Q: Which surface of the target does this binder cover?

A: The target is a resolvase HTH domain-containing protein from Streptosporangiaceae. The 72-residue minibinder lays its strands against a helical patch, and its helices along an adjoining loop and a surface rich in arginine. All structures here are model-generated, and the effects on binding are predicted from them, not measured.

Q: Here is the target: MAGRRPKIDRVQLGRLVEAGWSVQELAERFGVSESGVLQAKRAAGLSKAMLDHSRAIPWRLRAEHRQSGPATNLRNLSAVAQGRKIPEEKLNTALRWARRLVDGGLDIAYRPEDGFCEITASEDSHIAALLADVRRVVEE

And the starting binder: GPGPEYVYPYAVDVDDDGDRPYIYYYRVPADAGEDDEDAHEIIGVTNDEDLYDYLEDYPEEAADEVMDYFLR

Predicted structure:
Amino acid sequence: MAGRRPKIDRVQLGRLVEAGWSVQELAERFGVSESGVLQAKRAAGLSKAMLDHSRAIPWRLRAEHRQSGPATNLRNLSAVAQGRKIPEEKLNTALRWARRLVDGGLDIAYRPEDGFCEITASEDSHIAALLADVRRVVEE
Amino acid sequence: GPGPEYVYPYAVDVDDDGDRPYIYYYRVPADAGEDDEDAHEIIGVTNDEDLYDYLEDYPEEAADEVMDYFLR
């Protein structure tokens, strides 16, 4: 018995993924399971690898702080530092925030009871290091 | 034992902007071949952005957190 026969044209899959088709829509379109769509996307290199934000956010955030402005900005900078493209508006917002901190001699810190707070920068500034990582990717 | 053992992997599907992430939780017989897509049963799906961010914030805990999310 031959193995699994693929039903998904990789070129057409790529076009529909780029057009924003969901896994459910793709499964219906190609007559395969949602699991089959996910496997086909992975095999075609169309799946995004998960990012790792643990260096940009080295604190254990409480649930109420995870979607705060600083957390969002740190994730956006971290994504760009890892080579991910994000909407220009999100990047510009995060860059303006980070540049304001650095220009003011400030850094970002976190306390569970207070959330994010701005502190006087040290030689080991967290936000300065992250901004430098972003610049290396954007300027390359 | 008296039936197949299972593993419970997860997969993430996200667009370029990171909007509308989808996290899929599976049940797969431990002896299923990698090419046997019919053996991969999706038993949970979510587009919870807080969960997705948590998985990227704490990657060492991701598998346990997905399991807790769907089995709680």
């Amino acid at each position: 018995m031959a193995g699994r026969r693929p039903k998904i044209d990789r070129v057409q899959l790529g076009r529909l993924v780029e057009a924003g088709w969901s896994v459910q829509e793709l499964a219906e379109r190609f007559g395969v399971s949602e699991s089959g769509v996910l496997q086909a996307k992975r095999a075609a290199g169309l799946s995004k690898a998960m990012l790792d934000h643990s260096r940009a956010i080295p604190w254990r955030l409480r649930a109420e702080h995870r979607q705060s402005g600083p957390a969002t900005n740190l994730r956006n900078l971290s994504a760009v530092a890892q080579g991910r493209k994000i909407p220009e508006e999100k990047l510009n917002t995060a860059l303006r925030w980070a540049r304001r901190l650095v220009d003011g001699g400030l850094d970002i810190a976190y306390r569970p009871e207070d959330g994010f707070c701005e502190i006087t920068a040290s030689e080991d500034s967290h936000i300065a290091a992250l901004l430098a990582d972003v610049r290396r990717v954007v300027e390359e | 034992g008296p039936g197949p053992e299972y593993v419970y992997p997860y997969a993430v599907d996200v667009d370029d902007d990171g909007d509308r992430p989808y996290i899929y939780y599976y049940r797969v017989p431990a002896d299923a071949g990698e090419d046997d897509e019919d053996a991969h049963e999706i038993i949970g799906v979510t587009n919870d952005e807080d969960l997705y961010d948590y998985l990227e914030d704490y990657p060492e805990e991701a598998a346990d957190e997905v399991m807790d999310y769907f089995l709680r």

Each trial alters the template, meaning the best design so far. Is D to P at position 13, with E to L at position 56, an upgrade?

A: No, a large predicted downgrade, with no reliable pose. In the template, strand residue D13 forms a salt bridge with target K41, while helix residue E56 lies against target M50 and hydrogen-bonds to L51 and H53. Neither new side chain can make those polar contacts, and proline may also distort the strand.

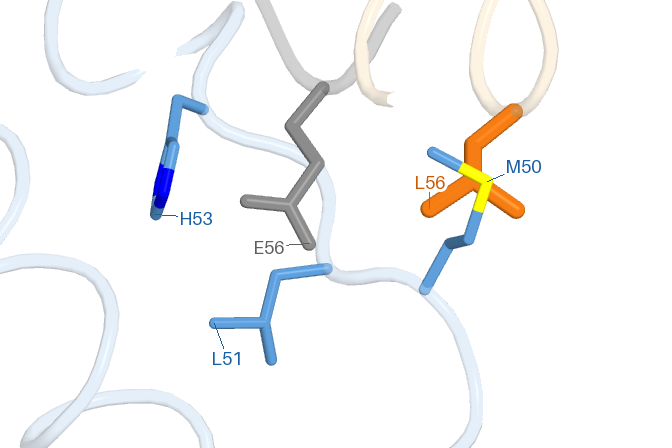
E to L at position 56, overlaid on the earlier pose near target M50, L51 and H53, with the old side chain gray, the new orange and target residues blue. Throughout, dashed lines are the polar contacts of just the one model drawn; the discussion ignores those that don't recur across predictions.

Q: Are H to S at position 40 and D to Y at position 53 expected to increase affinity?

A: Yes, an increase is expected, and both enter the template. Loop residue H40 only grazes target S35 and Q39, whereas the smaller serine lets the loop hydrogen-bond to both. Binder Y53 still rests on target R75, though the aspartate's salt bridge there and its bond to Q67 disappear. The pose shifts, and neither change can be credited alone.

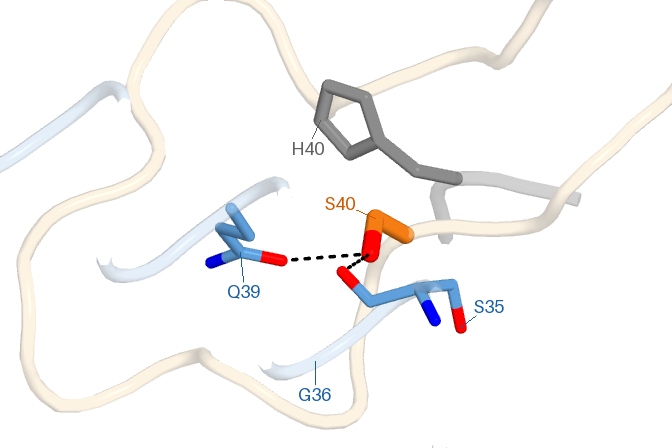
H to S at position 40, beside target S35, G36 and Q39.

Q: Do Y to S at position 26 and E to F at position 56 reduce affinity?

A: Yes, predicted affinity drops sharply, and the binder's placement becomes uncertain. Serine removes a strand ring that rests on target L38, and phenylalanine cannot reproduce the glutamate's hydrogen bond to target H53. Either loss could matter.

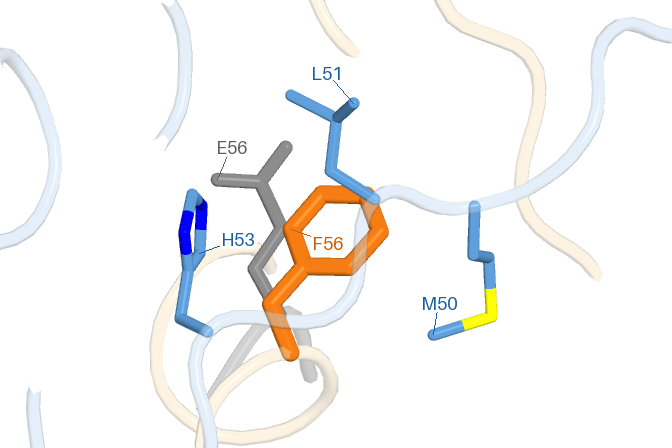
E to F at position 56, beside target M50, L51 and H53.

Q: Tell me whether this set binds better or worse than the template: Y to F at positions 53 and 54, L to A at position 55, and E to D at position 61.

A: Far worse, by prediction, with no dependable pose. In the template these helix residues meet target R75, R60, R66 and M50. The set removes two hydroxyls, one bonded to target R60, trims the leucine against target M50, and shortens an acid. Their effects cannot be separated here.

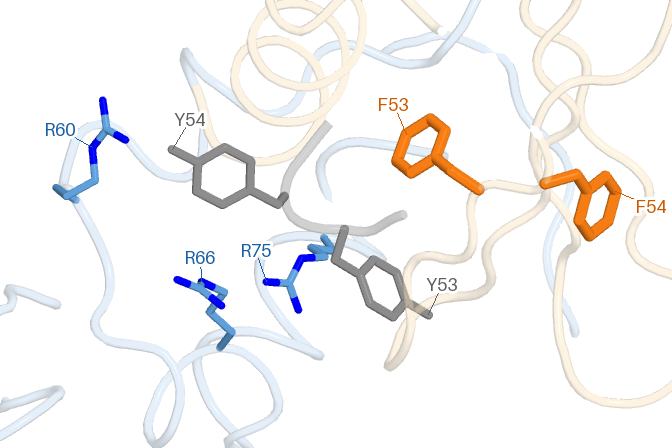
Y to F at positions 53 and 54, overlaid on the earlier pose near target R60, R66 and R75.

Q: Is P to R at position 9 bad news for binding?

A: No, good news: predicted binding rises, and R9 joins the template. The proline touches target R42, but the arginine has no steady partner, so the benefit looks indirect. The pose shifts, moving binder D13 from target S22 and V23 toward S47 and the K48 backbone. Removing proline may relax the first strand.

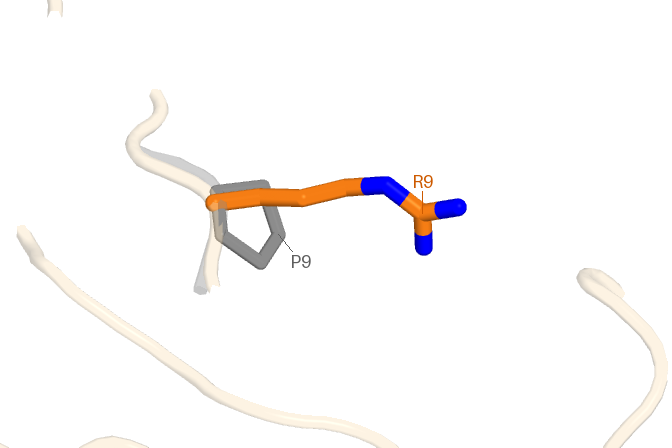
P to R at position 9, with the old binder overlaid on the new pose.

Q: Is it an upgrade to combine D to L at position 13, D to F at position 19, and Y to F at positions 22 and 24?

A: No, a steep predicted downgrade, without a credible pose. These strand changes remove the acids paired with target K41 and K90, and the Y24 hydroxyl that bonds to target L38 and R42. Purely hydrophobic groups probably suit these basic partners poorly.

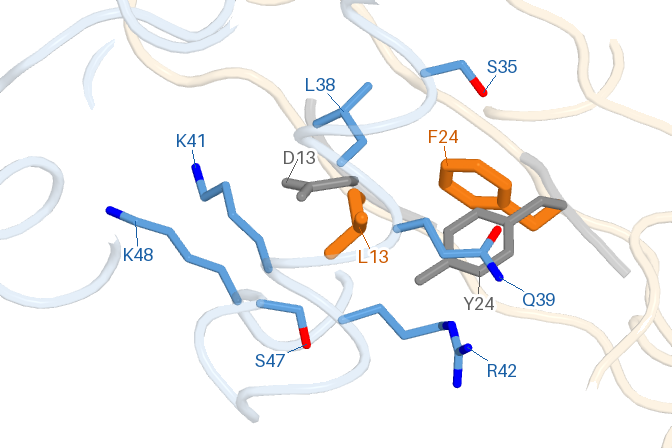
D to L at position 13 and Y to F at position 24, near target L38, K41, R42 and K48.

Q: Should Y to M at position 22, with E to F at position 61, increase affinity?

A: No; a large decrease is expected. Binder Y22 covers target V23 and L38, while methionine finds no lasting contact. Binder F61 touches target R60 but cannot keep the salt bridge. A hydrophobic contact and a charge pair thus vanish together.

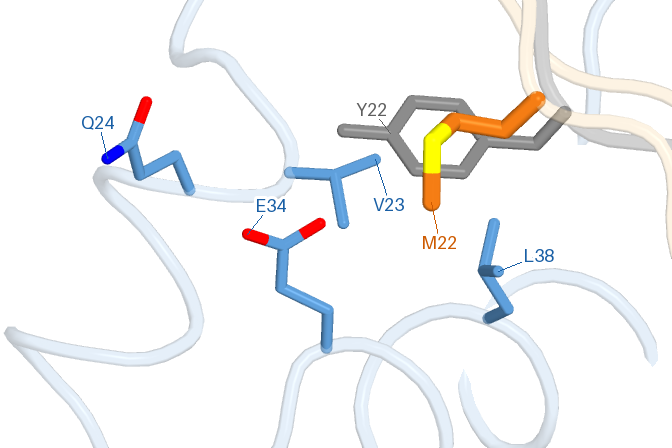
Y to M at position 22, near target V23 and L38.

Q: Does E to P at position 37 reduce affinity?

A: Yes, it reduces predicted affinity. Loop residue E37 touches target A43 and bonds through its backbone to target R5. Proline sits against target R42 and A43 without that bond. Strand contacts also rearrange, so the cause is unclear.

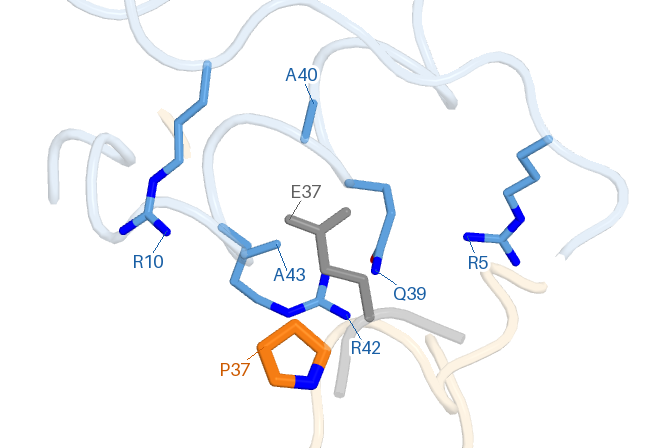
E to P at position 37, near target R5, R42 and A43.

Q: Is binding better or worse when E to P at position 37 comes with Y to H at position 58?

A: Neither; predicted binding looks about equal, so the template stays. Proline again lacks the bond to target R5. Histidine, in the loop between the binder's helices, stays against target R60 but loses the tyrosine's bonds to the W59 and L61 backbone. Binder Y53 and D57 gain contacts with target R66 and I57, respectively, which may offset the proline's cost.

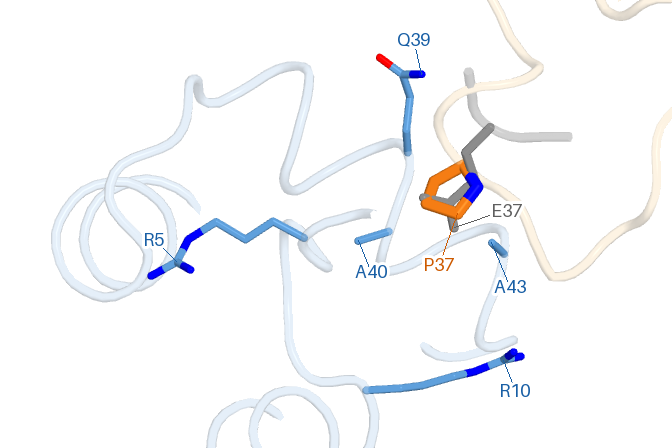
E to P at position 37, near target R5, A40 and A43.

Q: Are V to D at position 7 and I to M at position 42 bad news?

A: No, the prediction is neutral, and neither is kept. Binder position 7 has no stable target contact either way, and methionine lies against target S35 and Q39 as isoleucine does on the third strand.

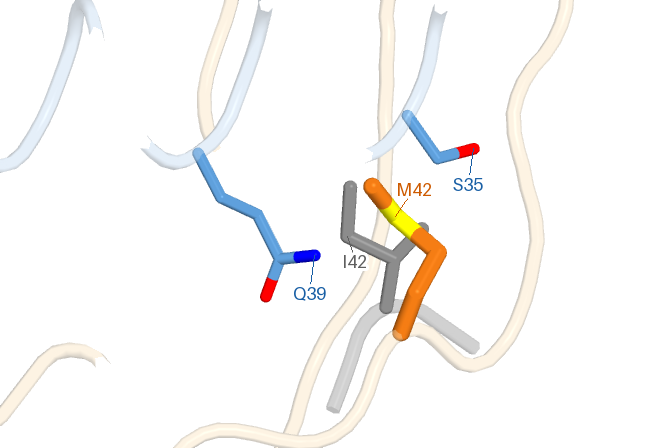
I to M at position 42, beside target S35 and Q39.

Q: Is Y to I at position 22, with A to V at position 62, an upgrade?

A: No, a major predicted downgrade, leaving the pose unresolved. Isoleucine may cover target V23 and L38 less well than the broad tyrosine ring. Binder A62 only brushes target M50, and valine is less favorable in a helix, so either change could contribute.

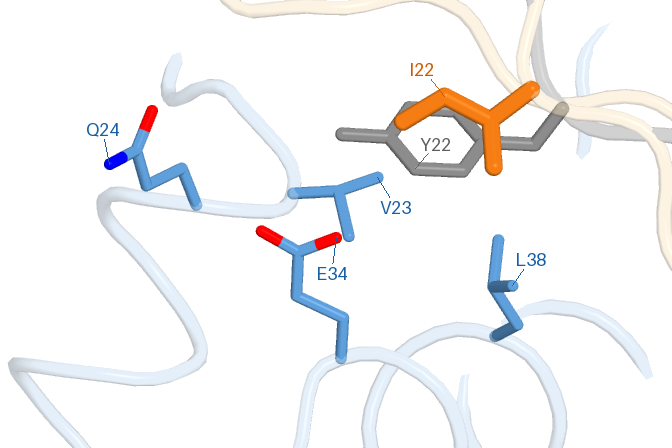
Y to I at position 22, overlaid on the earlier pose near target V23 and L38.

Q: Is higher affinity expected from I to M at position 42, Y to F at position 54, Y to H at position 58, and E to D at position 61?

A: Yes, an increase is expected, and all four enter the template. Binder M42 keeps target S35 and Q39, F54 keeps target R66, and H58 and D61 keep target R60, salt bridge included. Both tyrosines' hydrogen bonds go, but binder D50 and Y53 now lean on target R66, and binder D57 on target I57. Smaller side chains may let the helix settle more snugly, though no single change is isolated.

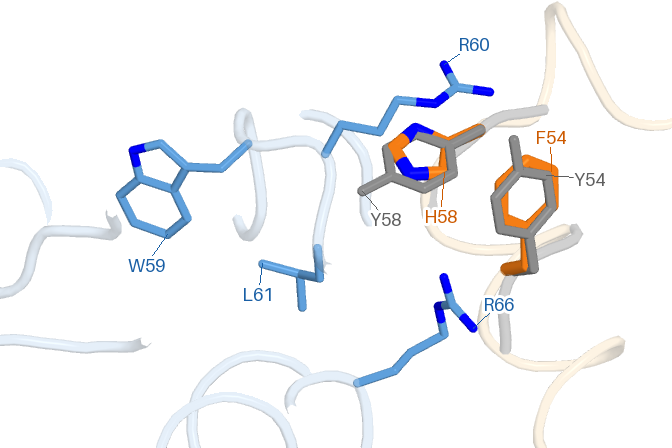
Y to H at position 58 and Y to F at position 54, near target W59, R60, L61 and R66.

Q: Does affinity fall with D to E at position 50, Y to E at position 53, D to R at position 57, and H to N at position 58?

A: Yes, predicted affinity falls heavily. Binder position 50 loses its salt bridge to target R66, and R57 puts a positive charge beside target R75, where aspartate offers a negative one. The pose shifts, and new links, including binder E53 to target K90 and binder N58 to target R66, apparently cannot compensate.

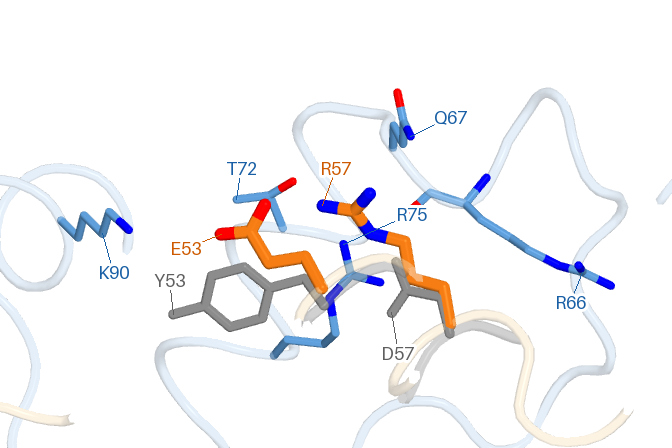
D to R at position 57 and Y to E at position 53, near target R75 and K90, with the old binder overlaid on the new pose.

Q: Tell me whether D to T at position 13, with E to P at position 49, binds better or worse.

A: Worse, by prediction. In a shifted pose, threonine touches target V23 but lacks the aspartate's salt bridge to K41 and bond to the K48 backbone. Helix residue P49 makes fuller contact with target Q67 than glutamate does. The lost acid at position 13 is a plausible, unproven cause.

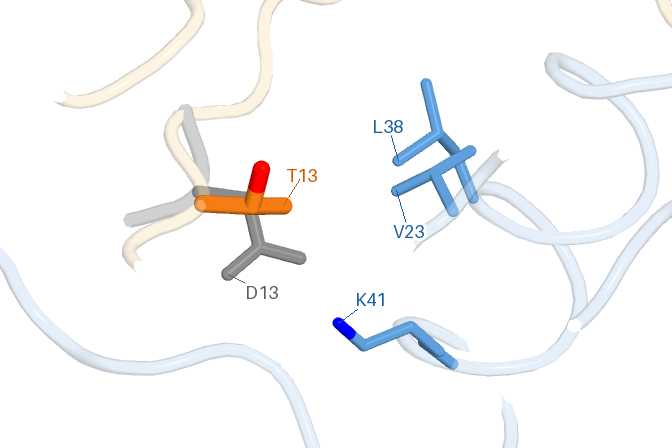
D to T at position 13, near target V23, L38 and K41, with the old binder overlaid on the new pose.

Q: Is D to N at position 57 bad news for binding?

A: Yes, predicted binding suffers greatly. Asparagine is nearly the same size and still touches target R75, but loses the salt bridge and the contact with target I57. Binder D50 and Y53 also let go of target R66. This lone change suggests that the negative charge helps hold the whole helix in place.

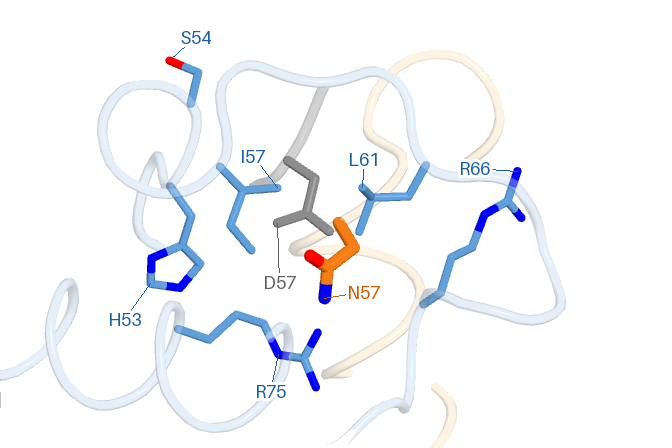
D to N at position 57, near target I57, R66 and R75.

Q: Is E to P at position 37, with M to L at position 42, an upgrade?

A: No, more of a predicted sidegrade, so the template stands. Position 37 trades target A40 for A43, and leucine only skims target S35, where methionine meets both S35 and Q39. A new salt bridge from binder D35 to target R42 may balance that loss.

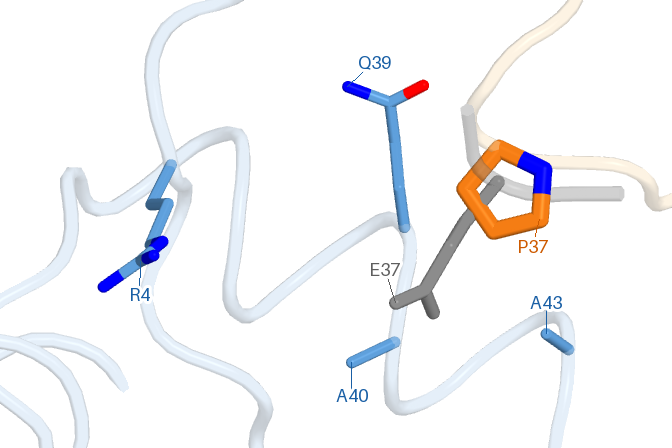
E to P at position 37, near target Q39, A40 and A43.

Q: Should affinity increase with Y to N at position 22, D to Y at position 38, E to L at position 56, and H to W at position 58?

A: No; a large decrease is expected, and no trustworthy pose emerges. The set removes the ring covering target V23 and L38 and the side-chain bonds to target L51 and H53, while adding bulk beside target R60. Binder D38 has no steady contact to lose.

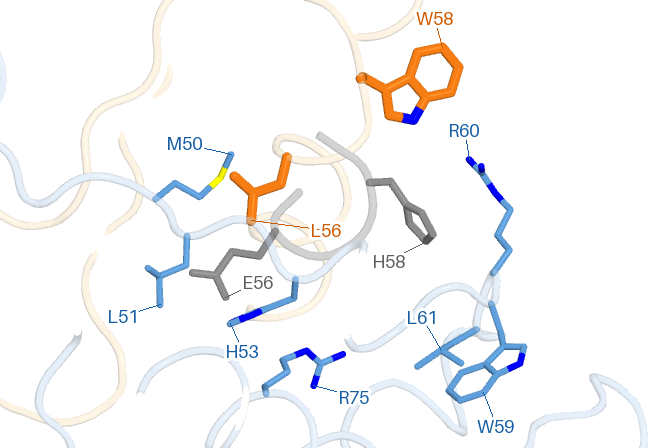
E to L at position 56 and H to W at position 58, overlaid on the earlier pose near target L51, H53 and R60.

Q: Does D to V at position 35 reduce affinity?

A: Yes, a reduction is predicted. The loop aspartate scarcely reaches target A43, whereas valine meets target P6. However, the pose shifts, binder D13 loses target L38, S47 and K48, and binder R9 approaches the like-charged target R42. The new hydrophobic contact may come at the expense of more useful ones.

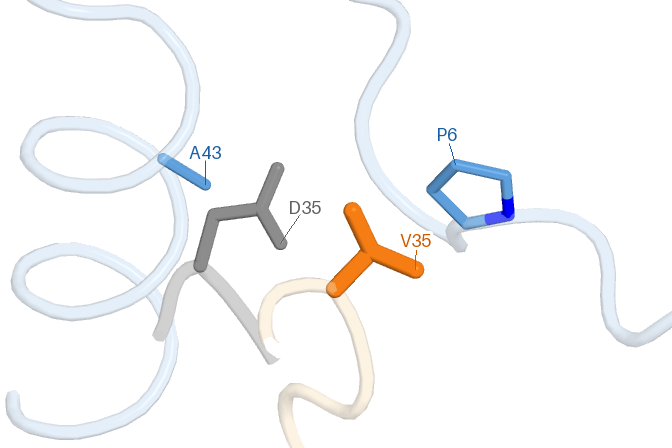
D to V at position 35, near target P6 and A43, with the old binder overlaid on the new pose.

Q: Is binding better or worse with R to K at position 20, Y to D at position 24, E to N at position 49, and H to W at position 58?

A: Far worse, by prediction, with no settled pose. Binder R20 and E49 make only marginal contact, but Y24 both rests on and hydrogen-bonds to target L38 and R42. Aspartate probably lacks the reach and surface to replace it, though tryptophan beside target R60 may also hurt.

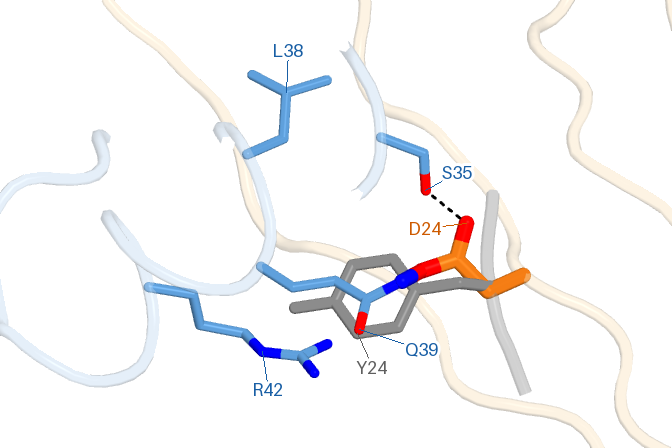
Y to D at position 24, near target L38, Q39 and R42.

Q: Which design is best overall?

A: The template from trial 12, predicted to bind far better than the start, with a confidently modelled interface. It carries R9, S40, M42, Y53, F54, H58 and D61: GPGPEYVYRYAVDVDDDGDRPYIYYYRVPADAGEDDEDASEMIGVTNDEDLYYFLEDHPEDAADEVMDYFLR

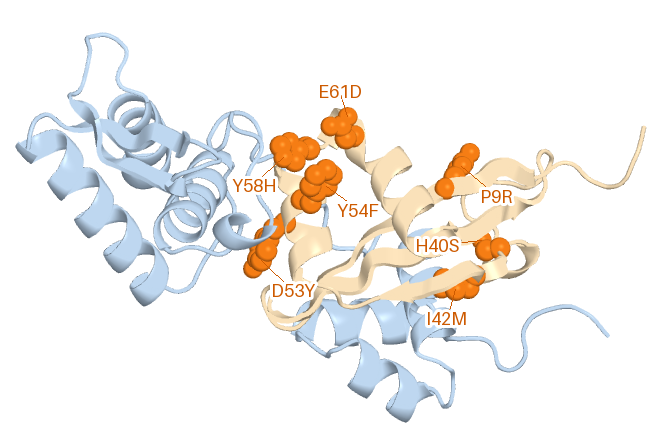
The final complex, with the target pale blue, the binder pale orange, and side chains differing from the start as orange spheres.

Q: What does this target want from a binder?

A: The predictions favor acids facing its basic residues: most clearly binder D57 at target R75, then D13 at target K41, D50 at target R66, and an acid at position 61 for target R60. They also favor binder Y22 and Y24 over target V23, L38 and R42, and binder E56 along the target loop from M50 to H53, though that evidence comes from combined changes.

The favored design also sets Y53 and F54 against target R66, H58 against target R60, and a small polar residue at position 40, with arginine replacing proline at position 9. The predictions argue against neutralizing the paired acids, making position 56 hydrophobic, giving up the strand tyrosines, or gaining a loop contact that displaces the rest of the interface.